Side-Chain Edits in a Minibinder Against a DUF2621 Family Protein

The target was a DUF2621 family protein from Bacillaceae: MEWNTEAKELLEELLKPIPIFARPMARKGIEKKIIAVAEGETITKDDVVKGYIFASPGAMQDRAVKLLKSKKIDLTPYEALLEETK

The starting design was a 68-residue minibinder: NLSPAEQRIADLQDELAQIQYALDWAQLRRREFIEDGESTPATDREHLAIQRRLKREIRRVKRELAQQ

The binder laid two helices against the target. On the first, Tyr21, Trp25 and Leu28 gathered around target Met60. On the second, His47, Ile50, Arg53 and Leu54 covered a nonpolar patch formed by target Pro19, Phe21, Ala22 and Met25. Near the connecting loop, binder Glu32 paired with target Lys33, and binder Asp36 and Glu38 with target Lys32. All structures and outcomes here were computed, and none was confirmed by experiment. Each design was made from the best one so far, the incumbent, and compared with it.

1. The predicted binding outlook for Gln13Glu/Asp36Asn was positive. Binder position 13, on the first helix, had no steady target contact with either side chain, while the neutral Asn36 gave up the salt bridge to target Lys32. Target Arg63 lost its packing against binder Gln18 and gained a hydrogen bond to the backbone of binder Ala17. Neither edit could be credited alone, and both were carried forward.

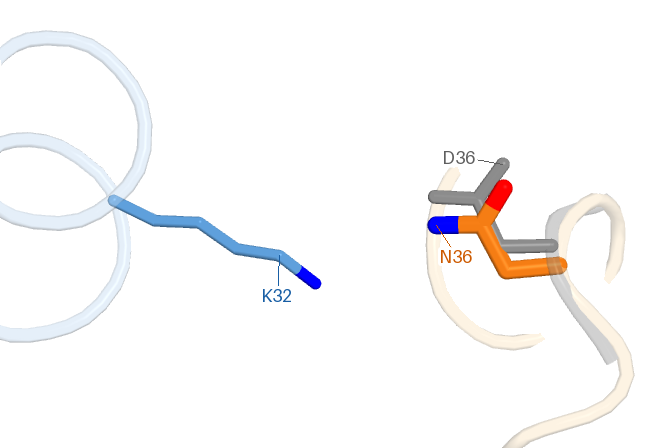
Asp36Asn is shown beside target Lys32, with the old side chain gray, the new one orange and the target residue blue. Only one of the repeated predictions is pictured each time, with dashes for its possible hydrogen bonds; only those that persist from model to model count as bonds in the text.

2. The binder with Ile19Asn/Leu54Ser was expected to bind about as avidly as the incumbent. Binder position 19 remained at the fringe of the interface. Ser54 kept leucine's contact with target Phe21 but no longer reached target Pro19 or Ala22, while binder Gln18 and Ala22 settled against that proline. Gains and losses may have balanced, and the incumbent stayed.

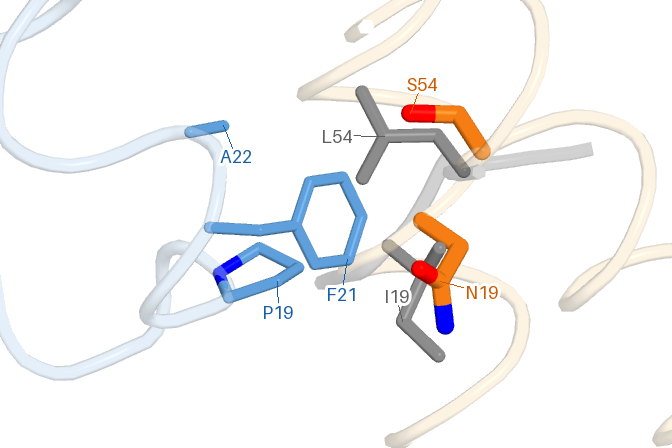
Leu54Ser and Ile19Asn are shown with target Pro19, Phe21 and Ala22.

3. Once Ala22Glu was made, the binder was predicted to grip the target far more loosely. This first-helix alanine had grazed target Ile18 and Pro19, and the glutamate design could not be placed reliably. A longer, charged side chain probably did not fit so close to a nonpolar loop.

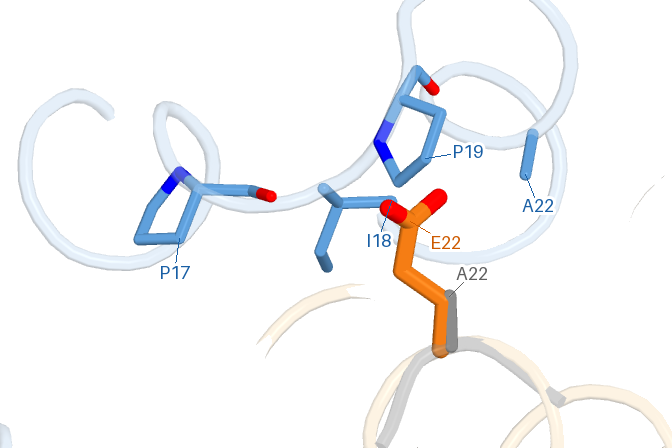
Ala22Glu is laid onto the earlier pose beside target Pro17, Ile18, Pro19 and Ala22.

4. Glu32Leu, placed in the incumbent, shifted predicted binding unfavorably. The glutamate had formed a salt bridge with target Lys33, whereas leucine found no lasting partner. The missing charge pair was the likely cost.

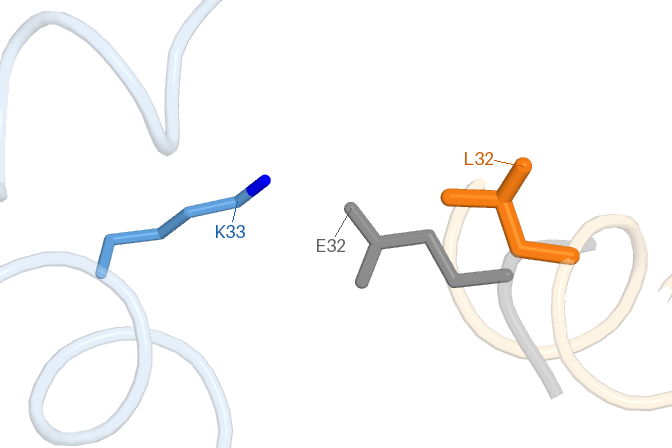
Glu32Leu is shown with target Lys33.

5. There was reason to expect that Ala22Pro made binding much weaker. Alanine had lain lightly against target Ile18 and Pro19, but with proline no dependable binding arrangement emerged. Proline lacks the amide hydrogen needed for helical hydrogen bonding and may have distorted the binder's first helix.

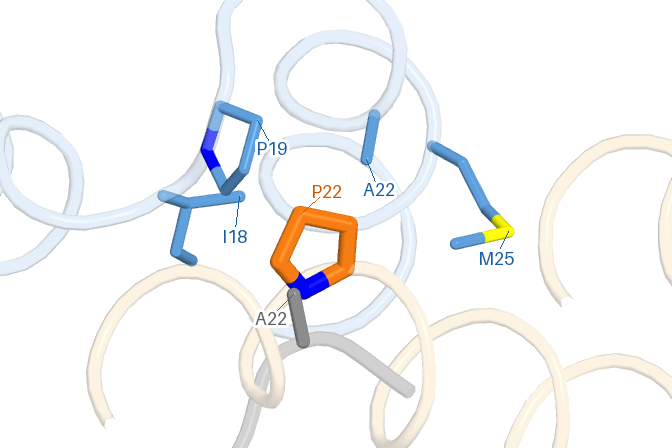
Ala22Pro is laid onto the earlier pose beside target Ile18, Pro19, Ala22 and Met25.

6. For Glu38Ser/Arg53Asn, the computed binding outlook was negative. Serine in the binder's loop lost the salt bridge to target Lys32, while Asn53 still rested on target Phe21 as arginine had. The lost charge pair offered the simpler explanation, although the shorter side chain at 53 could also have contributed.

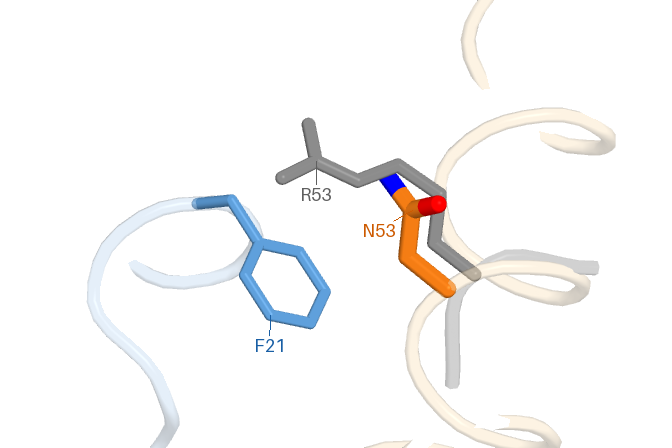
Arg53Asn is shown with target Phe21.

7. The binder with Leu54Tyr was predicted to bind far less avidly than the incumbent. Leucine had fitted against target Pro19, Phe21 and Ala22, and with tyrosine the binder's position became uncertain. The large, rigid ring may have needed more room than this patch allowed.

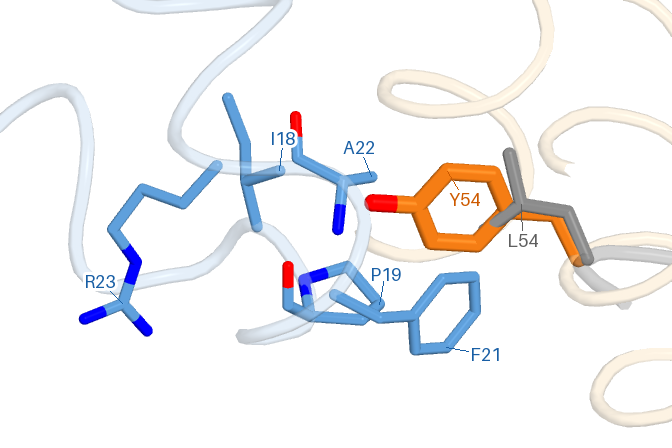
Leu54Tyr is laid onto the earlier pose beside target Ile18, Pro19, Phe21, Ala22 and Arg23.

8. Once Arg29Asp was made, the modelled grip on the target became far tighter. The arginine, on the first helix, had leaned on target Met25 but held a positive charge close to target Lys32. Aspartate only brushed target Met25 and Gly29, so relief of repulsion was the likeliest benefit. Binder Tyr21 also gained packing against target Ser56, and binder Glu46 against target Met25, although the hydrogen bond from binder Ala17 to target Arg63 disappeared. The edit was carried forward.

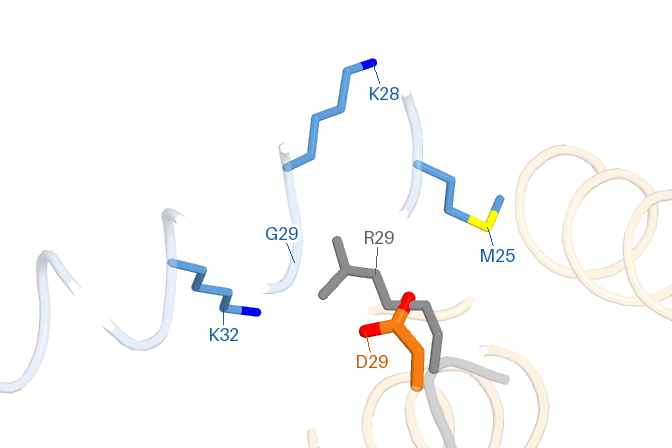
Arg29Asp is shown with target Met25, Lys28, Gly29 and Lys32.

9. Glu46Trp, introduced into the incumbent, shifted computed binding sharply for the worse. Both side chains at this second-helix position lay against target Met25, so the contacts did not explain the loss. A larger nonpolar surface beside methionine was no guarantee of improvement.

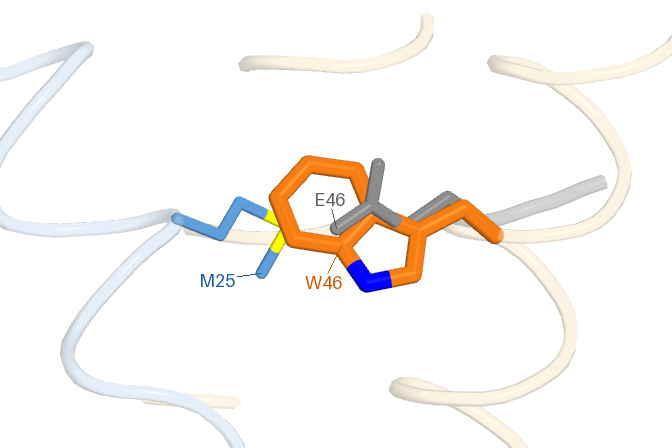
Glu46Trp is shown with target Met25.

10. Leu54Met was expected to make binding much weaker. Methionine kept leucine's contacts with target Pro19 and Phe21, but binder Glu57 no longer met that phenylalanine. The longer side chain may have held this part of the second helix away, although the contact change was modest for so large a loss.

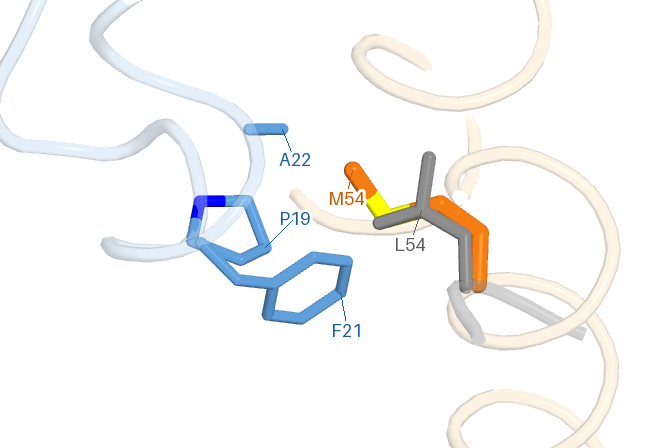
Leu54Met is shown with target Pro19, Phe21 and Ala22.

11. The predicted outlook for Ile19His/Leu28Arg was strongly negative. Binder His19 made fuller contact with target Pro19 than isoleucine had, and Arg28 retained leucine's contact with target Pro57. Arginine brought charge to a nonpolar contact and histidine may have crowded the target's loop, but the two effects could not be separated.

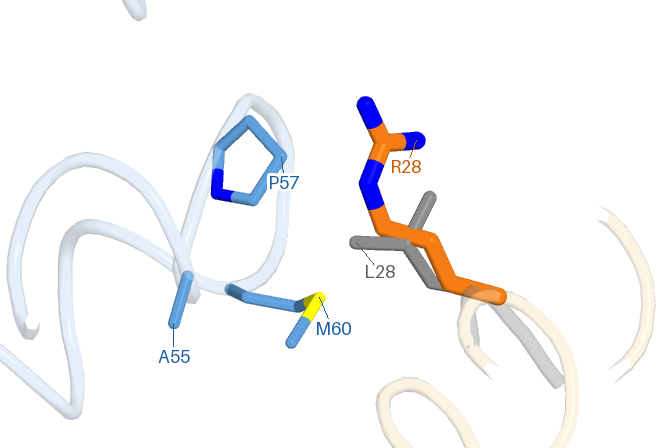
Leu28Arg is shown with target Ala55, Pro57 and Met60.

12. The binder with Glu32Thr/Arg53Lys was expected to bind much less avidly. Threonine lost the salt bridge to target Lys33, while lysine preserved the contact with target Phe21. Elsewhere, binder Trp25 and Ala26 gained contacts as binder Tyr21 and Glu46 lost packing. The result agreed with design 4 in suggesting a need for an acid at 32, though the lysine might have shared the blame.

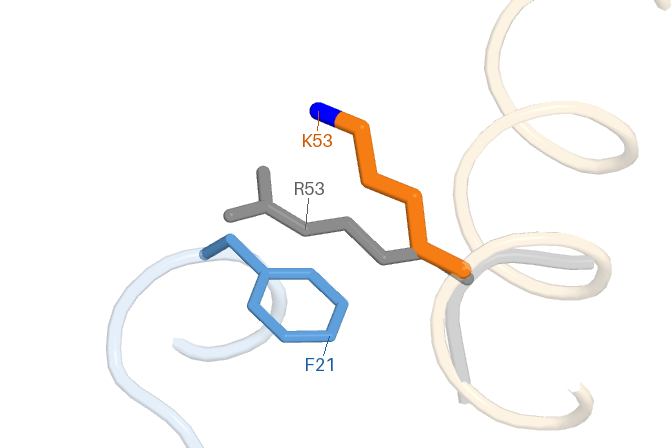
Arg53Lys is shown with target Phe21.

13. Once Tyr21Ser/His47Leu was made, the predicted grip became far looser, and no reliable complex emerged. Binder Tyr21 had nestled among target Tyr52, Ser56, Met60 and Arg63, hydrogen bonding to Ser56, while binder His47 had rested on target Met25. Serine was probably too short to replace the ring, but either edit could have caused the loss.

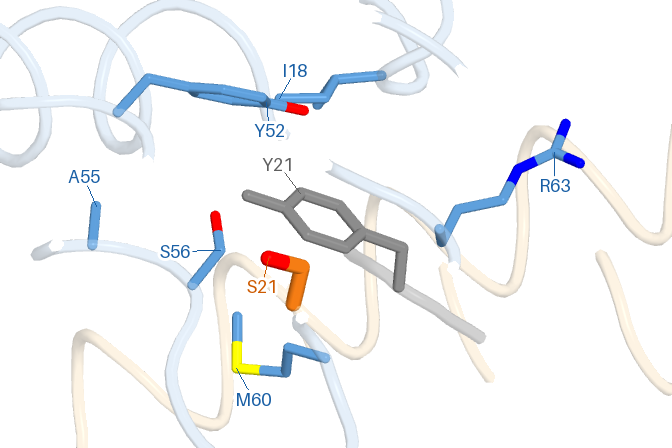
Tyr21Ser is laid onto the earlier pose beside target Ile18, Tyr52, Ala55, Ser56, Met60 and Arg63.

14. His47Leu, placed alone in the incumbent, shifted modelled binding very unfavorably. The binder again lacked a well-defined position, although leucine would ordinarily suit a partner such as target Met25. Histidine's flat shape or polarity may have mattered. Because this edit sufficed for a large loss, design 13 could not establish the cost of removing binder Tyr21.

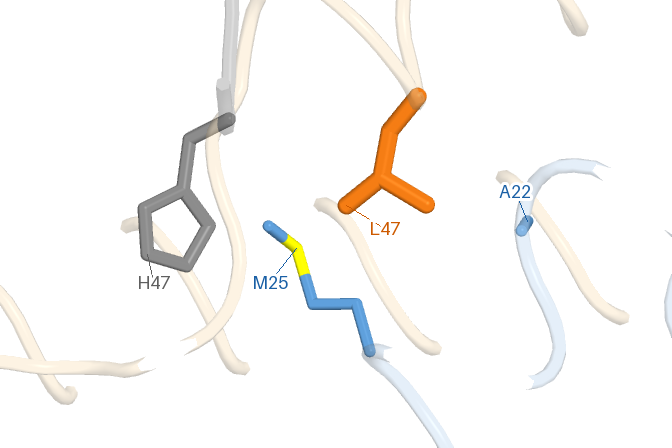
His47Leu is laid onto the earlier pose beside target Ala22 and Met25.

15. There was reason to expect that Leu54Ser made binding stronger. Serine released target Pro19 but stayed against target Phe21. New contacts joined binder Tyr21 to target Ile18, binder Ala22 to target Pro19, and binder Ile50 to target Phe21, suggesting that a smaller side chain let both helices settle closer. The edit was carried forward. In design 2, its benefit may have been masked by Ile19Asn or by the arginine then at binder position 29.

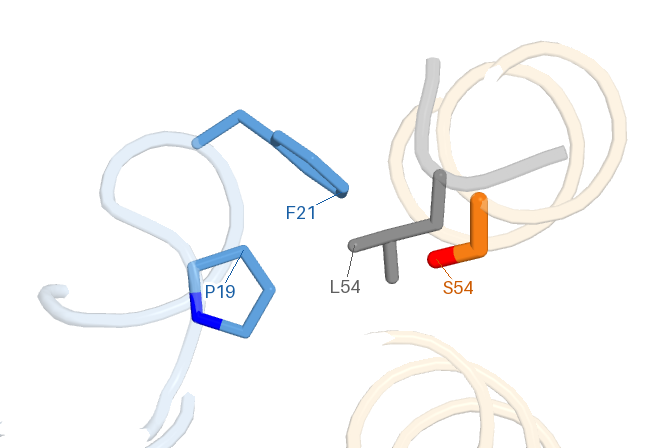
Leu54Ser is shown with target Pro19 and Phe21.

16. For His47Val, the computed binding outlook was strongly negative. Valine still touched target Met25, and binder Trp25 gained a contact with target Gly29, so the contacts left the loss unexplained. As with leucine, an aliphatic side chain appeared unable to stand in for histidine.

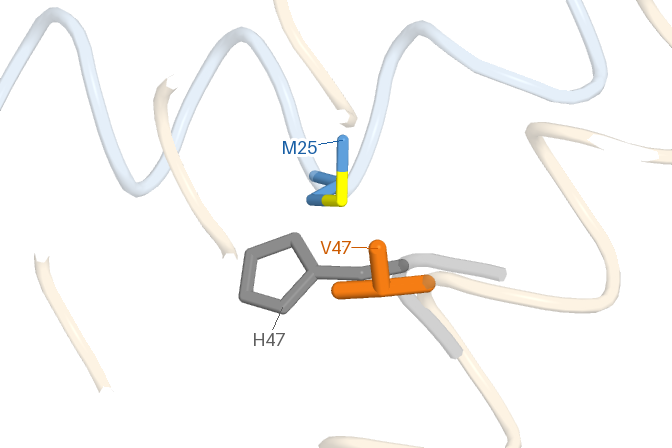
His47Val is shown with target Met25.

The best overall was design 15, which carried Gln13Glu/Arg29Asp/Asp36Asn/Leu54Ser. Its interface was modelled with confidence, and it was predicted to bind far better than the starting design.

Its sequence was: NLSPAEQRIADLEDELAQIQYALDWAQLDRREFIENGESTPATDREHLAIQRRSKREIRRVKRELAQQ

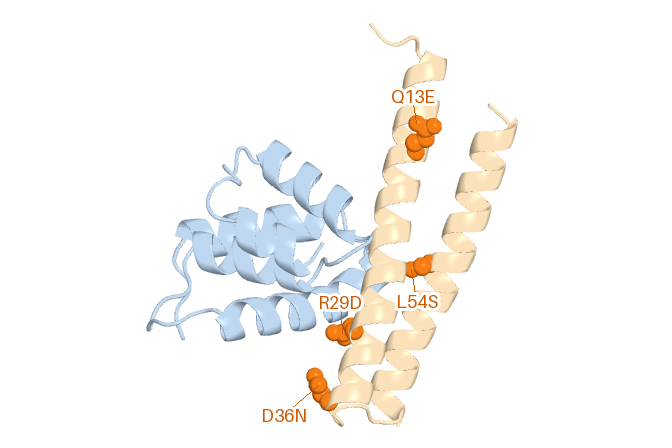
The whole final complex is shown with the target pale blue, the binder pale orange and the side chains that differ from the start as orange spheres.

Against this target, the predictions favored close nonpolar packing bordered by acidic side chains. On the binder's first helix, the aromatic Tyr21 and Trp25 met target Met60 and neighboring residues, and Leu28 met target Pro57, although none of the three was edited alone. On the second helix, Glu46, His47 and Ile50 covered target Met25, while Ile50, Arg53, Ser54 and Glu57 surrounded target Phe21. Acids were favored at binder positions 29 and 32, and less certainly at 38, near target Lys32 and Lys33. Small side chains were favored beside target Pro19 and Phe21, with alanine at binder position 22 and serine at 54.

In the binder, the predictions argued against a positive charge at 29, removal of the acid at 32, glutamate or proline at 22, tryptophan at 46, aliphatic replacements for His47, and long or bulky side chains at 54.